User: The target is endoribonuclease YbeY from a Spirochaetaceae bacterium.

Target sequence: MNSVDVTVDDDPDDAPEAAAVARFADTVLQELGIKNWELSLTLCGDRRMKTLNREFRDRDETTDVLSFSQLEGDRPPPVHGTEEEHTVFAGDIVVCLPHARRNAIQFGVDAEEEVKRLIVHGVLHLAGYEHGDNSSEQPMLREQERLVSRLTEERLT

Starting binder: MSEERRRELRRLFEEIFEELRRQGLARVVSEDDEIVVIEIEAEVYRKYLDLRLIFRGLWAYIYRKDGKYTLYVVKR

Folding the sequences together gives this model.
């Protein structure tokens, strides 16, 4: 069983329904065979995203999505109660809704589809997929587009 | 992340953690020369994105059990 906690931060205009977003993200996790995850997903505006990107990525600009994994530390810790009965805090995904809308306009796609794509992208990063050489043949990019296509009927409203 | 930013995050972590300890919302579980192990009430850790991001820069491992998160924070 997974748990997706959705927060709307910085009061972005026309935010999707938090429950629908949580349901979509949970469906993505199920499609990937992921179990026992806690996932935090934040929908925010440009100002919040610029602040986060500056403070945690050393870039003074907005971006469309950030993910912060809690599963991939720099060294393995001593093992204490790490068996599969624990719920794992997978990390945080932050989506900038105004940036996603600008992306959608630029790419000629629906705004809702772009938001779904960014959510899928964030989940795949937390799941350990890599986007190494920016090749369209990378497993992550193929899986991202497969999931977006498969889940096209899922609504965020 | 720059070394200066890491030092700033550590100062923020220490301030926040001490306040949480004073409120009974966090504690030190164990500590040696390299690692301090802390517990934080799960509802507190889940509520604040900035808290999680500050702490993320400093821990090596995290898990949740019995309504608390346990974090292994590297001391260097």
């Amino acid at each position: 069983m997974n748990s997706v906690d959705v927060t709307v931060d910085d009061d972005p205009d026309d935010a999707p329904e938090a429950a629908a977003v949580a349901r979509f993200a949970d469906t993505v996790l199920q499609e990937l065979g992921i179990k026992n995850w806690e996932l935090s997903l934040t929908l925010c505006g440009d100002r919040r995203m610029k602040t986060l990107n500056r403070e945690f990525r050393d870039r003074d600009e907005t971006t469309d999505v950030l993910s912060f994994s809690q599963l991939e530390g720099d060294r393995p810790p001593p093992v204490h109660g790490t068996e599969e009965e624990h719920t794992v805090f997978a990390g945080d995904i932050v989506v900038c809704l105004p940036h996603a809308r600008r992306n959608a306009i630029q790419f000629g796609v629906d705004a809702e589809e772009e938001v779904k794509r960014l959510i899928v992208h964030g989940v795949l990063h937390l799941a350990g997929y890599e986007h190494g050489d920016n090749s369209s043949e990378q497993p992550m990019l193929r899986e991202q587009e497969r999931l977006v296509s498969r889940l096209t009927e899922e609504r965020l409203t | 992340m720059s070394e200066e930013r890491r030092r700033e995050l550590r100062r923020l972590f220490e301030e926040i953690f001490e306040e949480l300890r004073r409120q009974g919302l966090a504690r030190v579980v164990s500590e040696d020369d390299e690692i301090v192990v802390i517990e934080i009430e799960a509802e507190v850790y889940r509520k604040y994105l900035d808290l999680r991001l500050i702490f993320r820069g400093l821990w090596a491992y995290i898990y949740r059990k019995d309504g608390k998160y346990t974090l292994y924070v590297v001391k260097r």

All structures and outcomes here come from predictions rather than measurements.

The first mutant combines Y45F and R56A. Binder Y45 grazes target Q70, while R56 lies against S69 and Q70 and hydrogen-bonds to the S69 backbone. Does the pair compromise predicted binding?

Expert: No, it is a large improvement and becomes the baseline. F45 rests on target F89 and A56 on F68, while binder I62 gains a backbone-to-backbone hydrogen bond with F89. Nonpolar side chains may suit these aromatic residues, though this mutant cannot apportion the credit.

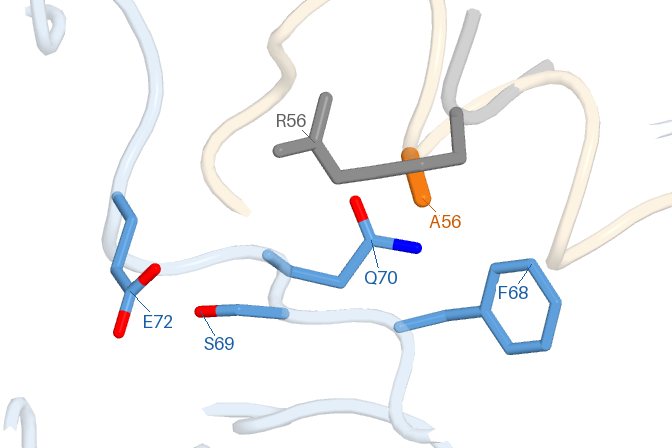
R56A beside target F68, S69 and Q70, with the old side chain gray, the new one orange and target residues blue. Each close-up shows one of several predicted models, with close polar atoms joined by dashes; some don't hold up in repeat predictions, and the text doesn't count them.

User: Binder W59, in a loop, leans on target D74. Is W59G enhancing, neutral or detrimental for predicted affinity?

Expert: Enhancing, so it is kept. G59 has no stable target contact, and binder Y61 leaves target P77. The contacts do not explain the gain, though glycine may let the loop turn more easily.

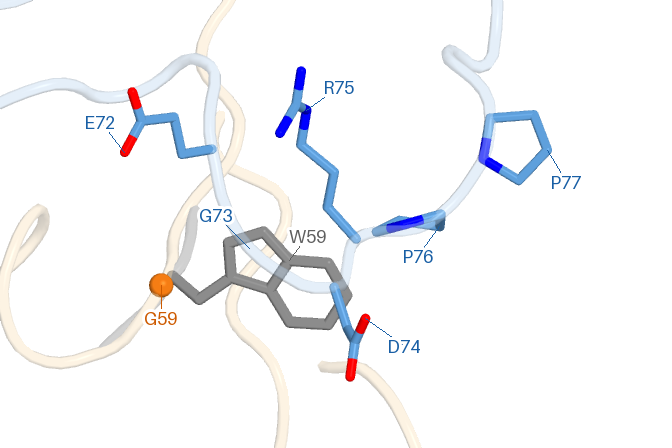
W59G near target G73, D74 and R75.

User: In helix 3, binder L49 sits against target D92 and I54 brushes F56. With L49A and I54F, would the binder be expected to hold on more firmly?

Expert: No, far less firmly, and the baseline stays. A49 only grazes target R48, and F54 still just brushes F56. Binder R5 loses its hydrogen bond to the target E55 backbone. Alanine may leave a gap, but either mutation could be responsible.

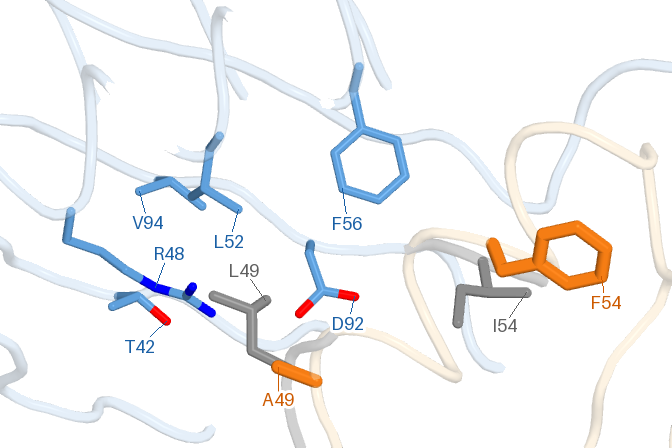
L49A and I54F with target R48, F56 and D92.

User: Binder R64, in strand 3, forms a salt bridge with target E38 and pairs backbones with T87; binder T70 has no stable target contact. Is R64I with T70I a predicted gain in affinity?

Expert: Yes, modelled affinity improves, and both carry forward. I64 keeps the backbone bond and nestles against target E38, T87, V88 and F89. That packing plausibly outweighs the salt bridge, although I70, still without a target partner, could help indirectly.

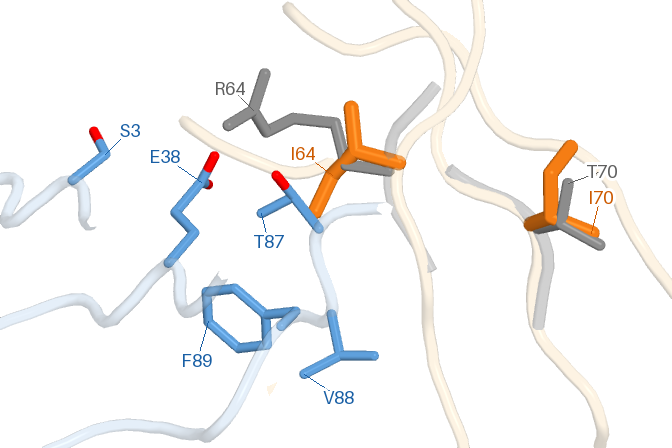
R64I and T70I with target E38, T87, V88 and F89.

User: Binder F45, in helix 2, rests on target F89. Does the reversion F45Y compromise predicted binding?

Expert: Yes, severely, so F45 stays. Y45 still meets target F89 and adds a hydrogen bond to Q70, but binder I64 loses its packing against V88 and F89. The added hydroxyl may shift the binder enough to loosen the strand contacts.

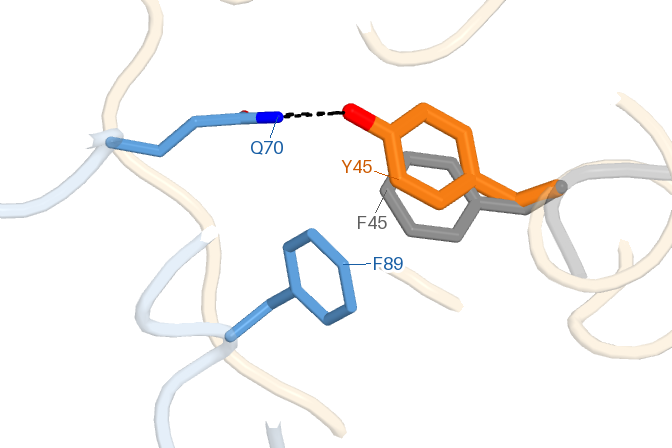
F45Y beside target Q70 and F89.

User: Binder F55, in helix 3, only skims target Q70. How would you classify the predicted effect of F55L?

Expert: Enhancing, and it joins the baseline. L55 also just skims Q70, while binder L53 gains contact with target L52 and binder L49 loses target V94. The benefit may be indirect, through how the helix settles.

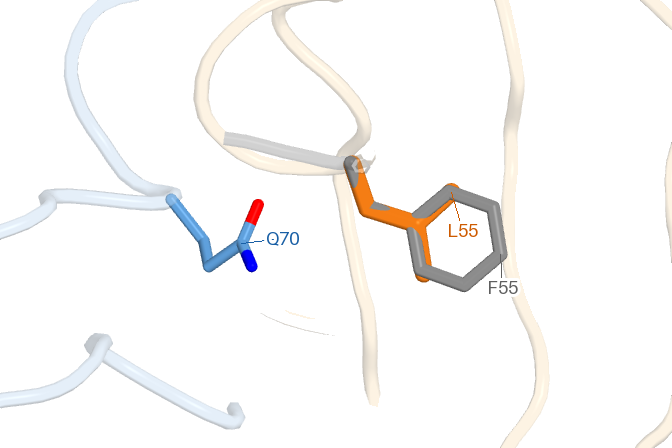
F55L near target Q70.

User: Binder D50 forms a salt bridge with target R48 and lies near the like-charged E55. Would D50E give a firmer predicted hold?

Expert: No, about as firm as before, so D50 remains. E50 has no lasting target contact. Losing the attraction may be offset by escaping the repulsion.

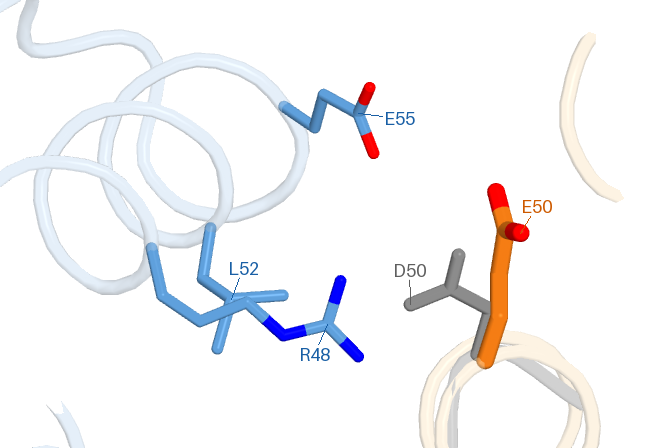
D50E with target R48, L52 and E55.

User: Binder L55 skims target Q70, while Y61, in strand 3, lies against P76 and V88 and hydrogen-bonds to H86. Do L55K and Y61F raise predicted affinity?

Expert: No, they reduce it sharply, and neither is kept. The mutant cannot be placed reliably on the target, so its contacts offer no explanation. The added charge, the missing hydroxyl or both could matter.

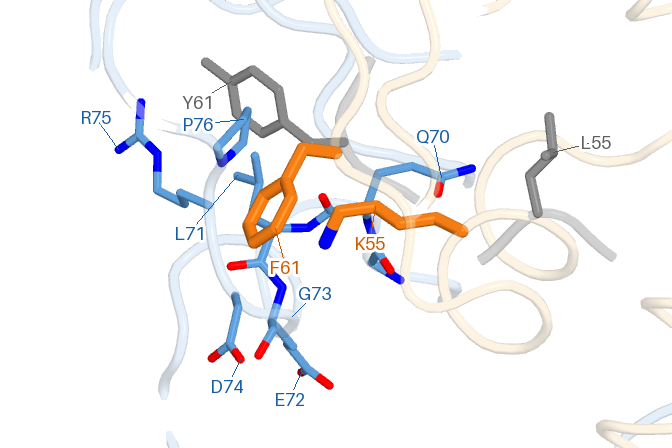
Y61F and L55K, overlaid on the earlier design's pose, near target Q70, R75 and P76.

User: Binder R46, in helix 2, lightly touches target D5 and E38. Does R46Q compromise predicted binding?

Expert: No, it matches the baseline, which is retained. Q46 finds no stable target partner, suggesting that the arginine's glancing contacts add little.

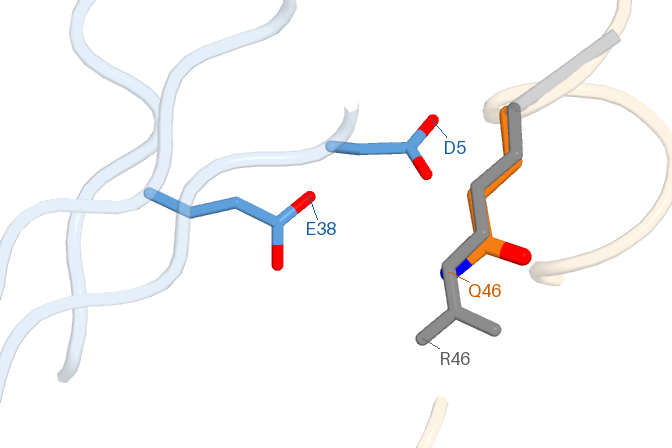
R46Q near target D5 and E38.

User: D50E returns alongside I62L. Binder D50 pairs with target R48; I62 contacts Q70 and F89 and bonds to the F89 backbone. Is the predicted effect enhancing, neutral or detrimental?

Expert: Strongly detrimental, so both are dropped. E50 grazes target F56, and L62 keeps the partners of I62. Since D50E alone is neutral, I62L is implicated, at least in this combination. The contacts do not show why, but beta-branched isoleucine may support the strand better.

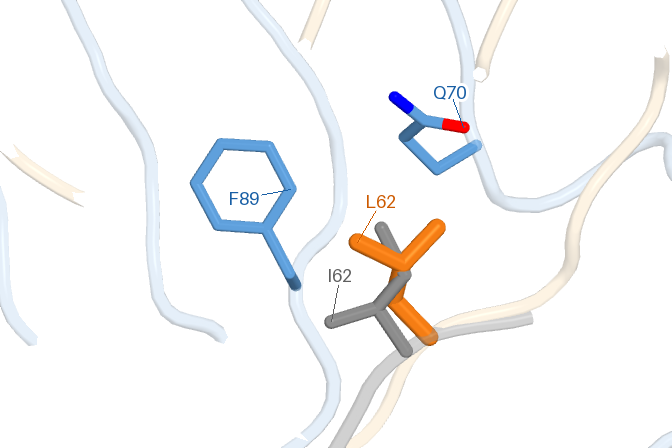
I62L beside target Q70 and F89.

User: Binder L53 touches target L52, F56, F68 and D92, and binder Y63 touches V79, H86 and V88. Would L53I with Y63L tighten the modelled grip?

Expert: No, it is about as firm, and the baseline stands. I53 retains target F56 and F68, and L63 retains H86. New contacts elsewhere, including a salt bridge from binder E34 to target R75, may compensate for those lost.

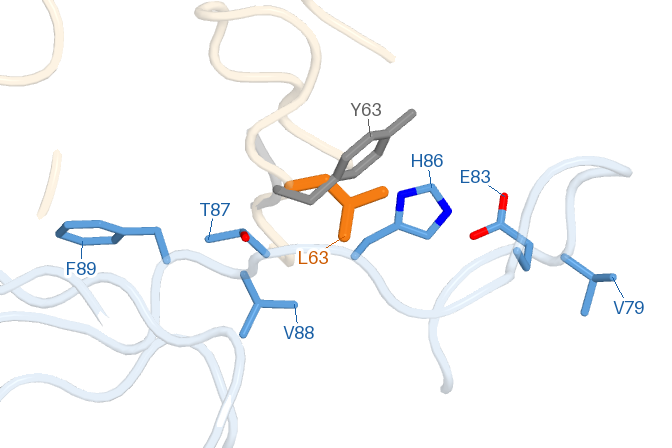
Y63L with target V79, H86 and V88.

User: Binder A56 rests on target F68, its backbone hydrogen-bonding to Q70, and Y61 engages P76, H86 and V88. Are A56T and Y61E a predicted gain in affinity?

Expert: No, computed affinity falls steeply, and neither carries forward. T56 keeps target F68 and hydrogen-bonds to Q70, but E61 merely grazes Q70. Losing the aromatic ring's packing is a plausible cause, though threonine may contribute.

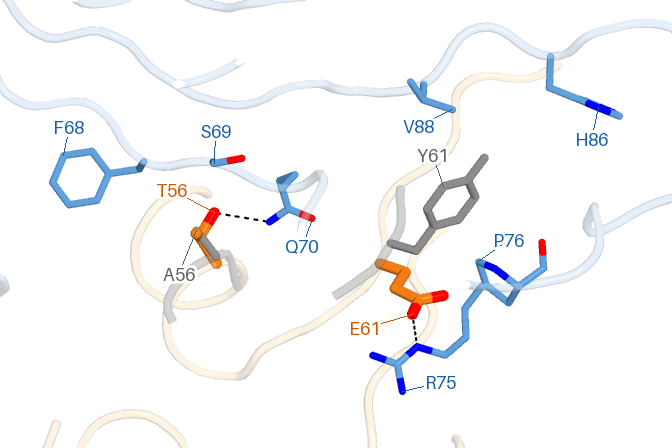
Y61E and A56T with target F68, Q70, P76, H86 and V88.

User: Binder R52 forms a salt bridge with target D92, hydrogen-bonds to S40 and leans on F89; Y63 contacts V79, H86 and V88. Do R52Q and Y63W compromise predicted binding?

Expert: Yes, so the baseline is unchanged. Q52 still lies against target F89 and D92 but lacks the salt bridge and the S40 bond, while W63 keeps only H86. Losses at either position could explain the decline.

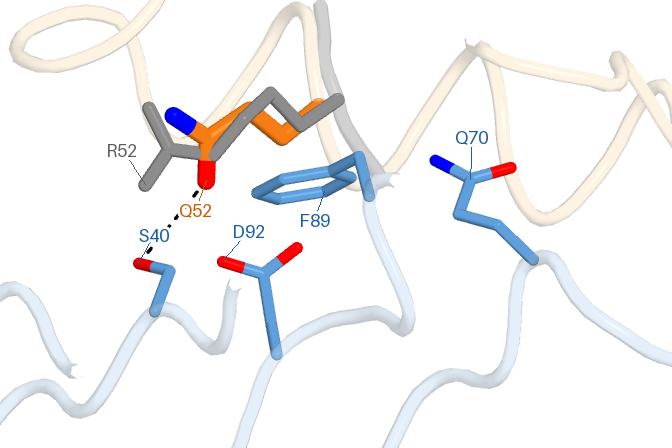
R52Q with target S40, F89 and D92.

User: Binder A56 sits on target F68, and I64 on E38, T87, V88 and F89. How do the reversions A56R and I64R affect predicted affinity?

Expert: They are strongly detrimental and are discarded. R56 forms a salt bridge with target E72 and R64 with E38, but position 64 loses its packing and its backbone bond to T87. The charge pairs seem a poor substitute for a close fit.

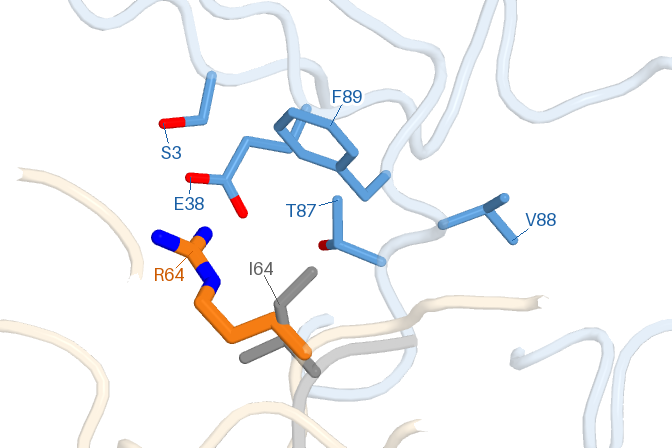
I64R beside target E38, T87, V88 and F89.

User: Binder A56 meets target F68 and Q70, and Y61 meets P76, H86 and V88. With A56M and Y61W, is a firmer hold expected?

Expert: No, a far weaker one, so neither is adopted. M56 spreads over target F68, S69 and Q70, W61 moves to R75, and binder I62 loses its backbone bond with F89. The combined bulk may push the strands apart.

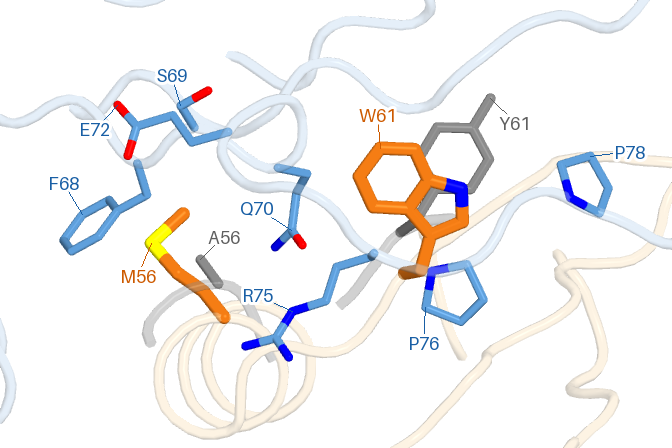
Y61W and A56M with target F68, Q70, R75 and P76.

User: Binder L49 lies against target D92. Is L49Q predicted to gain affinity?

Expert: No, modelled affinity is essentially unchanged, and L49 stays. Q49 hydrogen-bonds to target T42 and R48, which may make up for the lost packing.

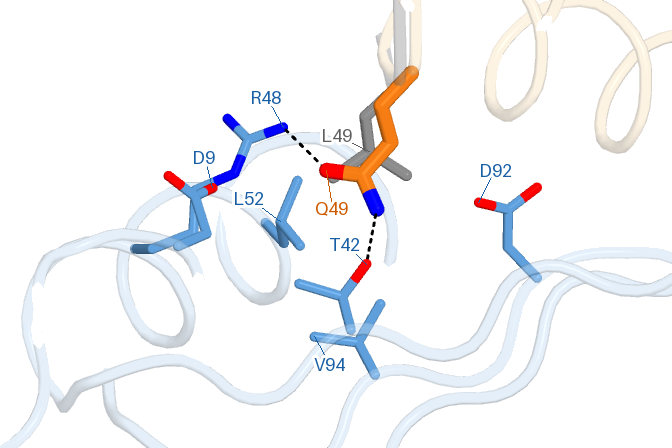
L49Q with target T42, R48 and D92.

User: Which design is best overall, and what does this target want?

Expert: The best carries Y45F, F55L, R56A, W59G, R64I and T70I, and is predicted to bind far better than the start.

Its sequence: MSEERRRELRRLFEEIFEELRRQGLARVVSEDDEIVVIEIEAEVFRKYLDLRLILAGLGAYIYIKDGKYILYVVKR

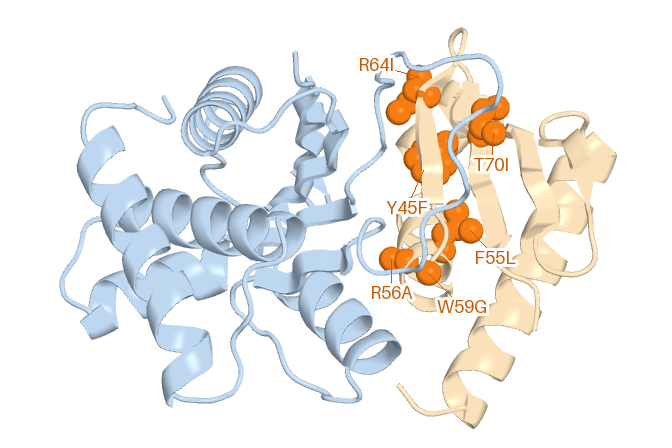
The whole final complex, with the target pale blue, the binder pale orange and side chains that differ from the start as orange spheres.

The predictions favor a binder strand that pairs with the target backbone at T87 and F89, using isoleucine at binder positions 62 and 64. They also favor phenylalanine over tyrosine at binder position 45, against target F89. Binder Y61 supplies both a ring and a hydrogen bond, and every mutant replacing it fares much worse, though each carries a second mutation.

On helix 3, the favored arrangement has R52 reaching target S40 and D92, an aliphatic residue at 53 against target F56 and F68, a small alanine at 56 and leucine at 55. Glycine suits the following loop at 59. Binder positions 46 and 49 tolerate glutamine, and 50 tolerates glutamate.

The predictions argue against a hydroxyl at 45 and leucine at 62. Less certainly, since the evidence comes from paired mutations, they disfavor alanine at 49, losing the charge at 52, larger residues at 56 and arginine at 64. A new hydrogen bond or salt bridge appears to be a poor trade when it comes with looser strand packing.